# Shaping a minibinder against Thermotoga GrpE

The target was GrpE from Thermotoga sp., with this sequence: MSEKEKKELTQECEELKEKYKELEEYAKRLKAEYENYREEVAREKRELIKNANEYLISKLIPVLDDFERALNQGEKGDAFYEGVKMIYKKLLNVLEKEGLTKIHVGEKFDPFEHEAVERVETEDVEEYTVLEVVESGYKFHGKVLKPAKVKVAVKPRKKEAEKVEEPSDKKE

The starting binder was a helical protein of 77 residues: GEEEAFERFLREDEEARRLLRLAERYGEYSAVYLEILVDMVRDRAREDPANRRGWRYLLRRVERARRLAEEAERLAQ

Predicted starting complex, target first:
Amino acid sequence: MSEKEKKELTQECEELKEKYKELEEYAKRLKAEYENYREEVAREKRELIKNANEYLISKLIPVLDDFERALNQGEKGDAFYEGVKMIYKKLLNVLEKEGLTKIHVGEKFDPFEHEAVERVETEDVEEYTVLEVVESGYKFHGKVLKPAKVKVAVKPRKKEAEKVEEPSDKKE
Amino acid sequence: GEEEAFERFLREDEEARRLLRLAERYGEYSAVYLEILVDMVRDRAREDPANRRGWRYLLRRVERARRLAEEAERLAQ
């Protein structure tokens, strides 16, 4: 075998090694991309399943409100009332296991979880104190589906106090 | 200019971003609730003078939302 032939074989061997290395790197990248894609698809599927219940649960919230309204008007201690109350609690527990939670209403108004349905001008309490919970609010997996409806304390506006009263007591 | 400065303010303040999103959904809320949001944003402008321009810009957005909600409630009568 000539020195020229030996040199050509060595060169072909090195070229094959480089092509193999390039192919191996490509295969590793392709495998990584496939694994990432699989993870993304799995994540998207879990999110879809989780969010599928959101719409149905949001449609059930008015039914929960109706239960609360009915129970507020019923006779505590009555057998029918207590039976309905237990059914309501069972329904709520099922929904809570699916990710529904009642919004906690503390002392202070939270504009992101509460909706003020009434302003009460007073100086008796700190401004933005929750005075009353009118309707329950609900979250689904931490997302507010319905804010808690509350009455909120605000400071009196001084502009109304600047009205000029009529200077005379009319005997008319 | 002013809009660009406001966008920068929003990137840095999560509370402001959340309040803006509430104002943009004004049709879902009562005018009374939006009145309280106006007051709260006004208070924030006083409490955070370093970002007063951003809070004042947001205040205009929330006040617009309140007016639209009041008009919608009046028309629904």
């Amino acid at each position: 075998m000539s020195e020229k032939e030996k040199k050509e074989l060595t060169q072909e061997c090195e070229e094959l090694k480089e092509k193999y290395k390039e192919l191996e790197e490509y295969a590793k990248r392709l495998k990584a991309e496939y694994e990432n894609y699989r993870e993304e698809v799995a994540r998207e599927k879990r999110e879809l399943i989780k969010n599928a219940n959101e719409y149905l649960i949001s449609k059930l919230i008015p039914v929960l409100d109706d239960f609360e309204r009915a129970l507020n008007q019923g006779e505590k201690g009555d057998a029918f009332y207590e039976g309905v109350k237990m059914i309501y609690k069972k329904l709520l527990n099922v929904l809570e296991k699916e990710g529904l939670t009642k919004i906690h209403v503390g002392e202070k108004f939270d504009p992101f979880e509460h909706e003020a349905v009434e302003r009460v001008e007073t100086e008796d309490v700190e401004e933005y104190t929750v005075l009353e919970v009118v309707e329950s609010g609900y979250k689904f997996h931490g997302k507010v589906l319905k804010p808690a409806k509350v009455k909120v304390a605000v400071k009196p506006r001084k502009k109304e106090a600047e009205k000029v009263e009529e200077p005379s007591d009319k005997k008319e | 200019g002013e809009e660009e400065a406001f966008e920068r303010f929003l990137r840095e303040d999560e509370e402001a971003r959340r309040l803006l999103r509430l104002a943009e959904r004004y049709g879902e809320y009562s005018a009374v609730y939006l009145e309280i949001l106006v007051d709260m944003v006004r208070d924030r402008a006083r409490e955070d003078p370093a970002n007063r321009r951003g809070w004042r810009y947001l205040l205009r957005r929330v006040e617009r939302a309140r007016r639209l909600a009041e008009e919608a409630e009046r028309l629904a009568q």

The site on GrpE combined a strand, including E115, A116, E118 and R119, with loops bearing F109, P111, F112 and Y128. The binder's helix 2 gathered around target F112, the following loop met E115 and A116, and helix 3 lay across the strand and the rings of F109 and Y128.

All structures and effects on binding described here came from computation rather than experiment. Each step edited the parent sequence, meaning the best design up to that point, and was compared with it.

## Helix 2 and the strand-facing side of helix 3

Step 1, E15D, was predicted to boost binding. Binder residue 15, in helix 2, rested against target F112 both before and after the edit. Aspartate keeps the negative charge of glutamate with one less methylene, so it may have had less flexibility to lose beside the ring, although the unchanged contact did not explain the gain. D15 entered the parent sequence.

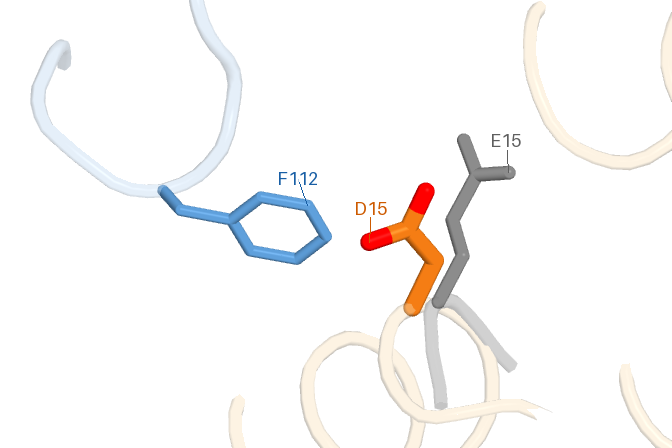
E15D beside target F112, with the old side chain in gray, the new one in orange and the target in blue. Each close-up shows one of several predicted models, with close polar atoms joined by dashes; the text counts only contacts that most of the models share.

Step 2 combined R18M, Y33W and E35L and scored far below the parent sequence. Binder R18 had leaned on target F112, while E35 formed a salt bridge with target R119. Binder Y33 had fitted against target F109, E115 and A116 and hydrogen-bonded to the backbone of P111. The variant could not be placed reliably on GrpE. Leucine cannot form a salt bridge, and tryptophan is bulkier than tyrosine and lacks its hydroxyl, but no single edit could be blamed.

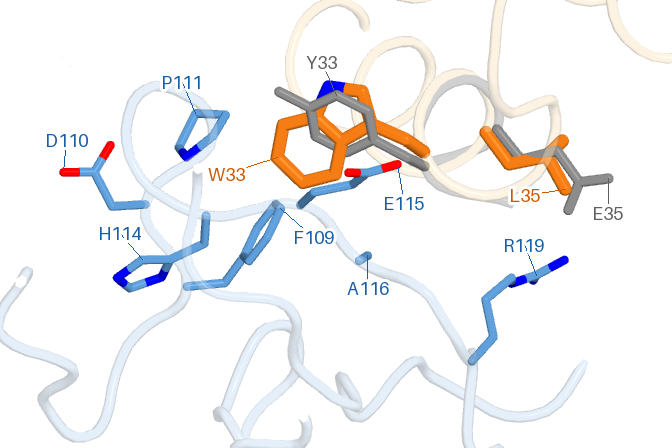
Y33W and E35L with target F109, P111, E115, A116 and R119.

In step 3, V32M and E35Q, both in helix 3, were predicted to destabilize the complex greatly. Methionine kept valine's contacts with target E118 and R119 and also reached V117, whereas the neutral glutamine lost the salt bridge and only grazed R119. Elsewhere, binder S30 lost its hydrogen bonds to the strand and I36 left target F109. New contacts, including a salt bridge from binder D43 to target R157, did not compensate. Such scattered changes suggested that the helix had shifted.

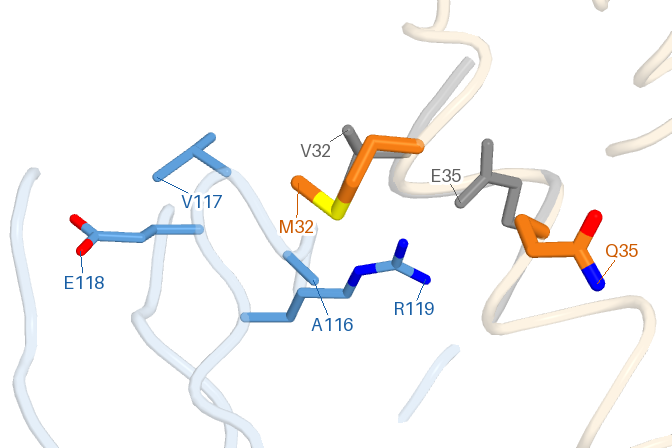
V32M and E35Q alongside target A116, V117, E118 and R119.

V32T alone, in step 4, scored below the parent sequence. Threonine touched target V117 as well as valine's partners, E118 and R119, so no lost contact accounted for the result. The two side chains have nearly the same shape, but threonine replaces a methyl group with a hydroxyl. Shielding that polar group from water without a good hydrogen-bond partner probably carried a cost.

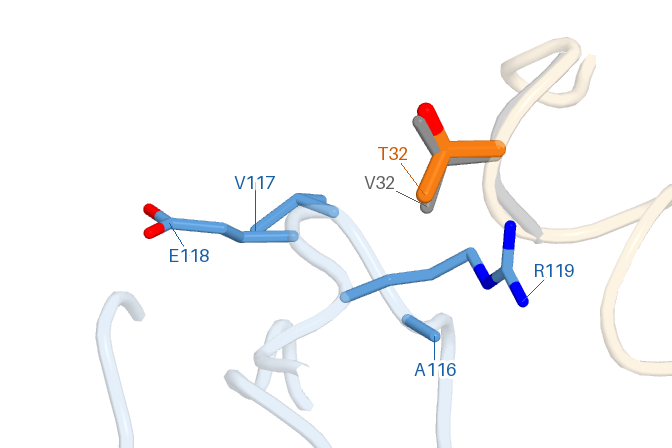
V32T next to target residues A116 through R119.

## The middle of helix 3 and the connecting loop

Step 5 introduced L22M, E35Y and I36S, which were predicted to diminish binding sharply. Binder L22 had touched target F112, E35 had paired with target R119, and I36 had occupied a hydrophobic patch formed by target F109, Y128, V152 and V154. No dependable binding arrangement emerged afterward. A small, polar serine seemed poorly suited to that patch, but its effect could not be separated from the lost charge at position 35 or the edit in helix 2.

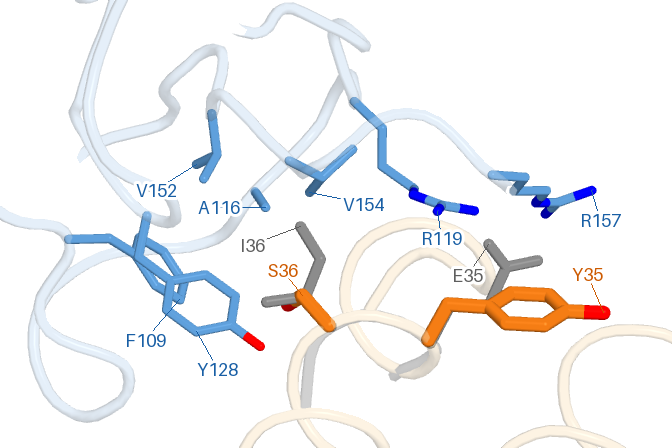
I36S and E35Y among target F109, R119, Y128, V152 and V154.

Step 6 paired S30P with I36V and was predicted to stabilize the complex. In the binder's loop, serine had hydrogen-bonded to target E115 and A116; proline gave up those bonds and packed against E115, while neighboring binder Y29 drew away. Valine 36 kept target F109 and Y128 but exchanged V152 and V154 for A116 and R119. Farther along, binder D39 gained a salt bridge to target R119, together with packing and a backbone hydrogen bond to Y128.

Proline may have stiffened the approach to helix 3, and valine, smaller but still hydrophobic, may have let the helix settle more comfortably. Neither edit was tested alone, and both were carried forward.

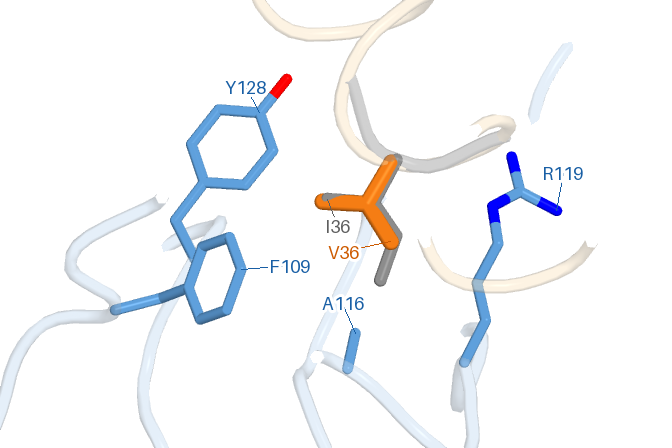
I36V facing target F109, A116, R119 and Y128.

## The contacts around target P111, F112 and E115

With L22F and M40S, step 7 scored far below the new parent sequence. Binder L22 had bordered target F112. Binder M40 had stretched across target F109, P111 and Y128, with its backbone hydrogen-bonded to Y128. The variant's position on GrpE was uncertain. Serine is too short to cover those rings as methionine did, and phenylalanine may have crowded target F112; either could have contributed.

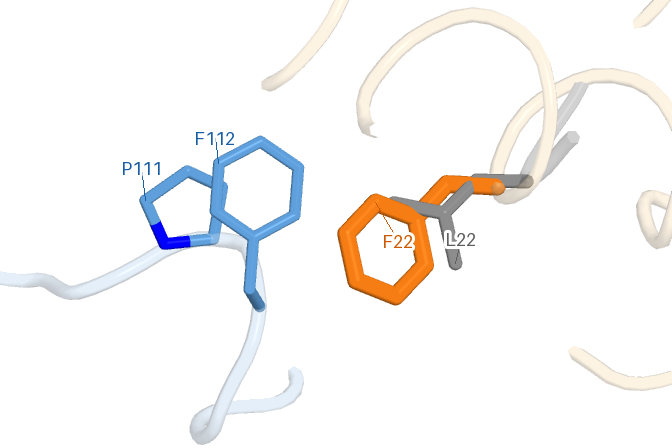
L22F near target P111 and F112.

R18V and Y29N, in step 8, were predicted to diminish binding severely. Binder R18 had lain against target F112, whereas Y29 in the loop only brushed target E115. Again, no trustworthy complex was obtained. Arginine's long side chain can lie along an aromatic ring, while valine has less reach and is less favorable in a helix. That made R18V a plausible cause, although binder Y29 might also have supported the loop.

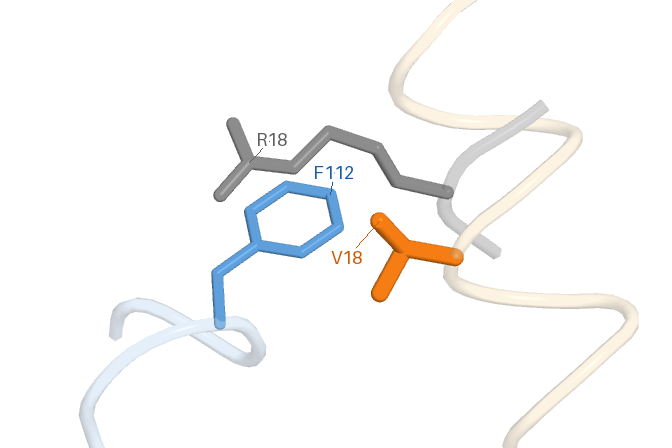
R18V with the ring of target F112.

## The start of helix 3

Step 9 brought together P30H, V32R and E35Y and was predicted to destabilize the complex greatly. In the parent sequence, P30 met target E115, V32 covered target V117, E118 and R119, and E35 made its salt bridge to R119. The new contacts could not be assigned with confidence. Adding a positive charge near target R119 while removing its acidic partner probably disfavored association, and the loop also lost the restraint of proline.

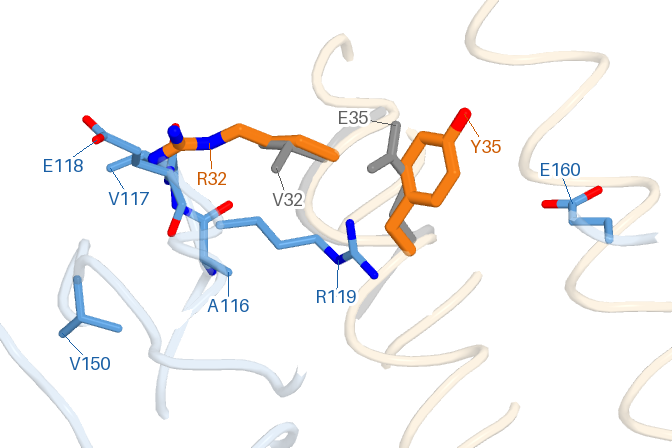
V32R and E35Y with target A116, V117, E118 and R119.

Step 10 repeated V32T, now alongside P30 and V36, and was predicted to diminish binding. Threonine retained the packing against target V117, E118 and R119, and binder Y33 even gained a backbone-to-backbone hydrogen bond with target A116. The same outcome in two backgrounds strengthened the inference that position 32 preferred a nonpolar side chain. Even charged residues such as target E118 and R119 offer hydrocarbon stems to pack against.

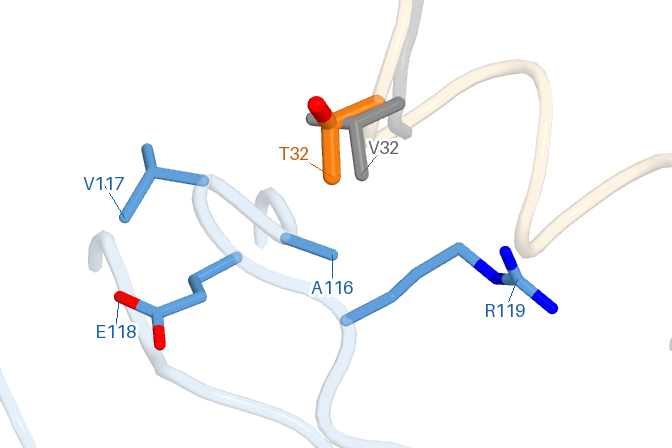
V32T against target A116, V117, E118 and R119.

## Helix 4 and the aromatic contacts

In step 11, G54N and R56L scored about level with the parent sequence. Both positions lay in binder helix 4, and neither made lasting contact with GrpE before or after editing. This was consistent with their tolerating such different side chains. The edits were not retained.

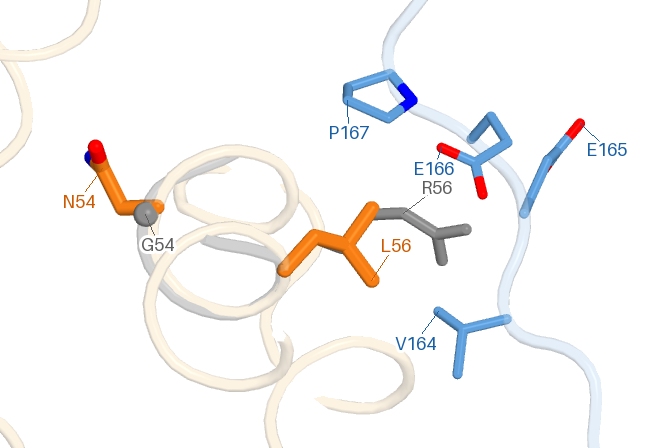
G54N and R56L with target V164, E165, E166 and P167.

Step 12, R18W with R66H, scored far below the parent sequence. Binder R18 had contacted target F112, while R66 in helix 4 had no regular partner on GrpE. The variant found no convincing placement. A rigid indole may have fitted poorly where the flexible arginine lay, so an aromatic target residue need not favor an aromatic partner. An effect of R66H on the binder's own fold remained possible.

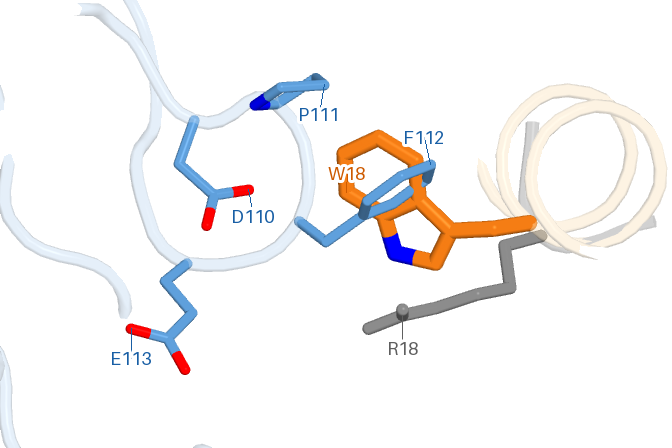
R18W beside target D110, P111, F112 and E113.

Y33W and R64A, in step 13, were predicted to diminish binding greatly. Binder R64 had made no persistent target contact, but Y33 had nestled against target F109, E115 and A116 and bonded to the P111 backbone. As in step 2, which also contained Y33W, the complex could not be modelled reliably. The repetition suggested that tryptophan was too bulky here, although it was never tried by itself.

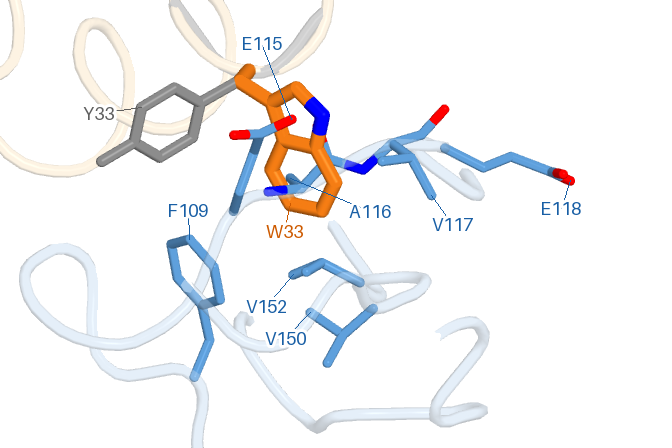
Y33W among target F109, E115, A116, V150 and V152.

Step 14 made the single edit Y33Q, which was predicted to destabilize the complex. Glutamine still touched target E115 and hydrogen-bonded to the backbone of A116 instead of P111, while binder L19 gained contact with target P111. The packing against target F109 and A116 disappeared, however. A flexible polar chain apparently could replace tyrosine's hydrogen bond more easily than its flat ring.

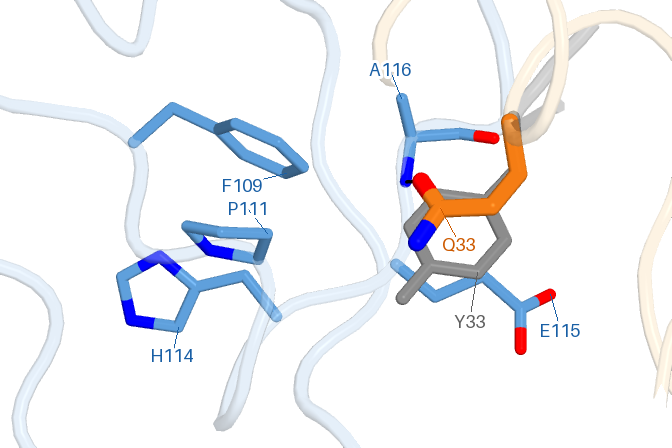
Y33Q with target F109, P111, H114, E115 and A116.

Step 15 combined Y33H, D39L and R67Y and was predicted to boost binding. Histidine preserved ring packing against target F109, E115 and A116. It lost the bond to target P111 but hydrogen-bonded to the A116 backbone through both its side chain and its own backbone. Leucine 39 surrendered aspartate's salt bridges to target R119 and R157, kept the contacts with Y128 and the packing on R157, and added V154. In helix 4, Y67 reached target E166, where arginine had made no steady contact. Meanwhile, binder V36 lost touch with target A116.

A compact ring able to hydrogen-bond and a hydrophobic side chain near target V154 both offered reasonable explanations, but the gain belonged to the set. All three edits joined the parent sequence.

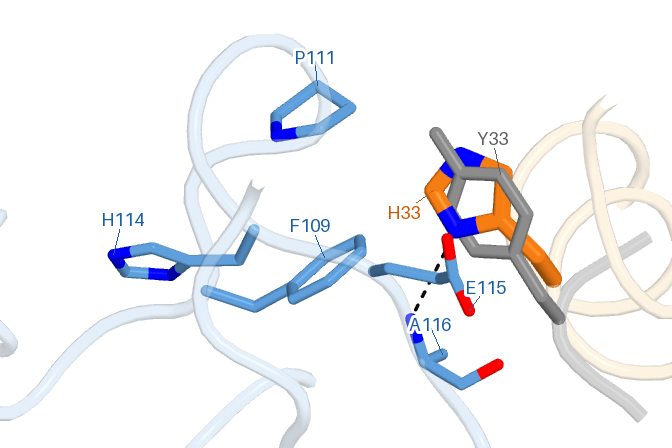
Y33H surrounded by target F109, P111, H114, E115 and A116.

## Aliphatic side chains beside the target strand and F112

V32L, in step 16, scored below the parent sequence. Leucine added target A116 to valine's contacts with V117, E118 and R119. Binder L37 also gained contact with target P111, but V36 lost its packing on target R119. The larger side chain may have nudged helix 3 out of its preferred position. Together with V32T, this suggested that both size and polarity mattered here, and that touching more residues did not ensure a better fit.

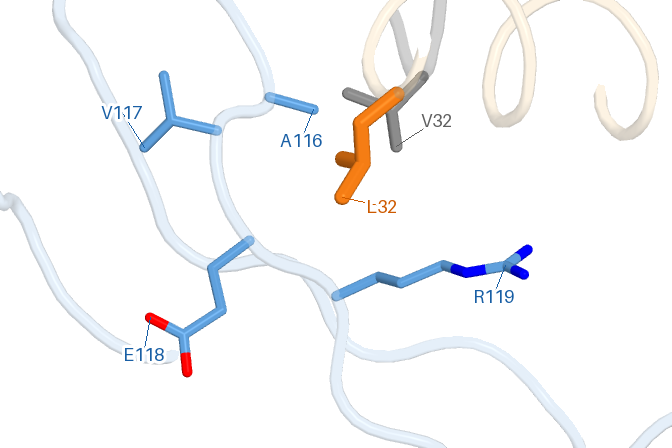
V32L along target A116, V117, E118 and R119.

Step 17, L22V, was predicted to leave binding essentially unchanged. Leucine in helix 2 had reached target F112, whereas the shorter valine made no sustained contact. That interaction therefore seemed dispensable, perhaps because binder D15, R18 and L19 also bordered the ring. The parent sequence kept L22.

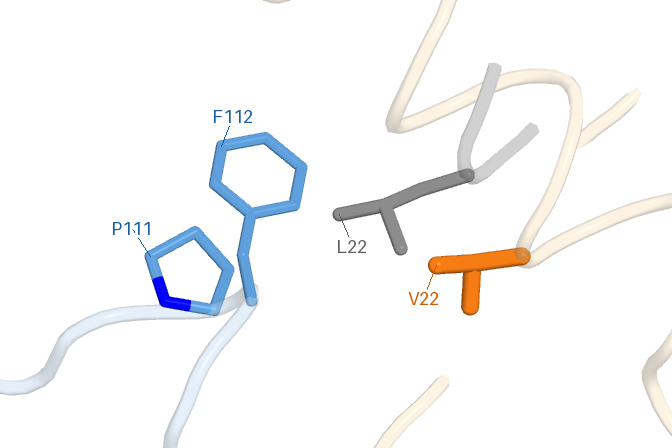
L22V with target P111 and F112.

## The interface as a whole

The best design was the one from step 15, carrying E15D, S30P, Y33H, I36V, D39L and R67Y. It scored far above the starting binder, and its interface was predicted with confidence.

Its sequence was: GEEEAFERFLREDEDARRLLRLAERYGEYPAVHLEVLVLMVRDRAREDPANRRGWRYLLRRVERARYLAEEAERLAQ

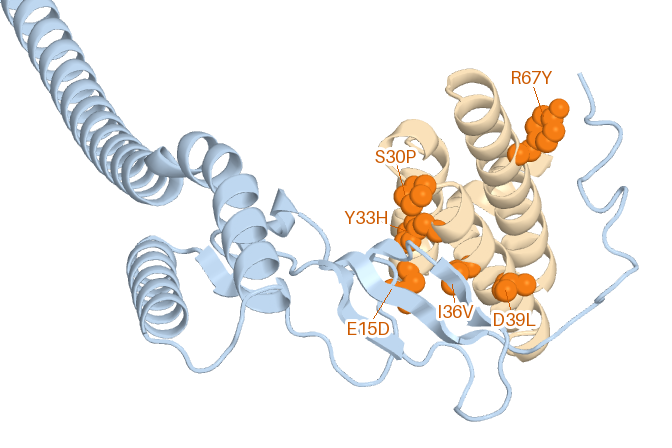
The final complex, with GrpE in pale blue, the binder in pale orange and the side chains that differ from the start as orange spheres.

The predictions favored a binder whose helix 3 carried the interface with closely fitted side chains: a small nonpolar valine at 32, a modest ring capable of hydrogen bonding at 33, and an acid at 35 facing target R119. Hydrophobic residues at 36, 39 and 40 covered the patch formed by target F109, P111, Y128 and V154. In helix 2, a short acid at 15 and arginine at 18 accompanied L19 around target F112, while position 22 tolerated shortening. Proline at 30 and tyrosine at 67 belonged to favored combinations, as did H33, V36 and L39.

The clearest things to avoid, on the evidence of single edits, were a polar or larger residue at binder position 32 and loss of the ring at 33. The predictions also disfavored every variant that put tryptophan at 33, replaced R18, removed the charge at 35, or placed serine at 36 or 40, though those edits were seen only in combination with others.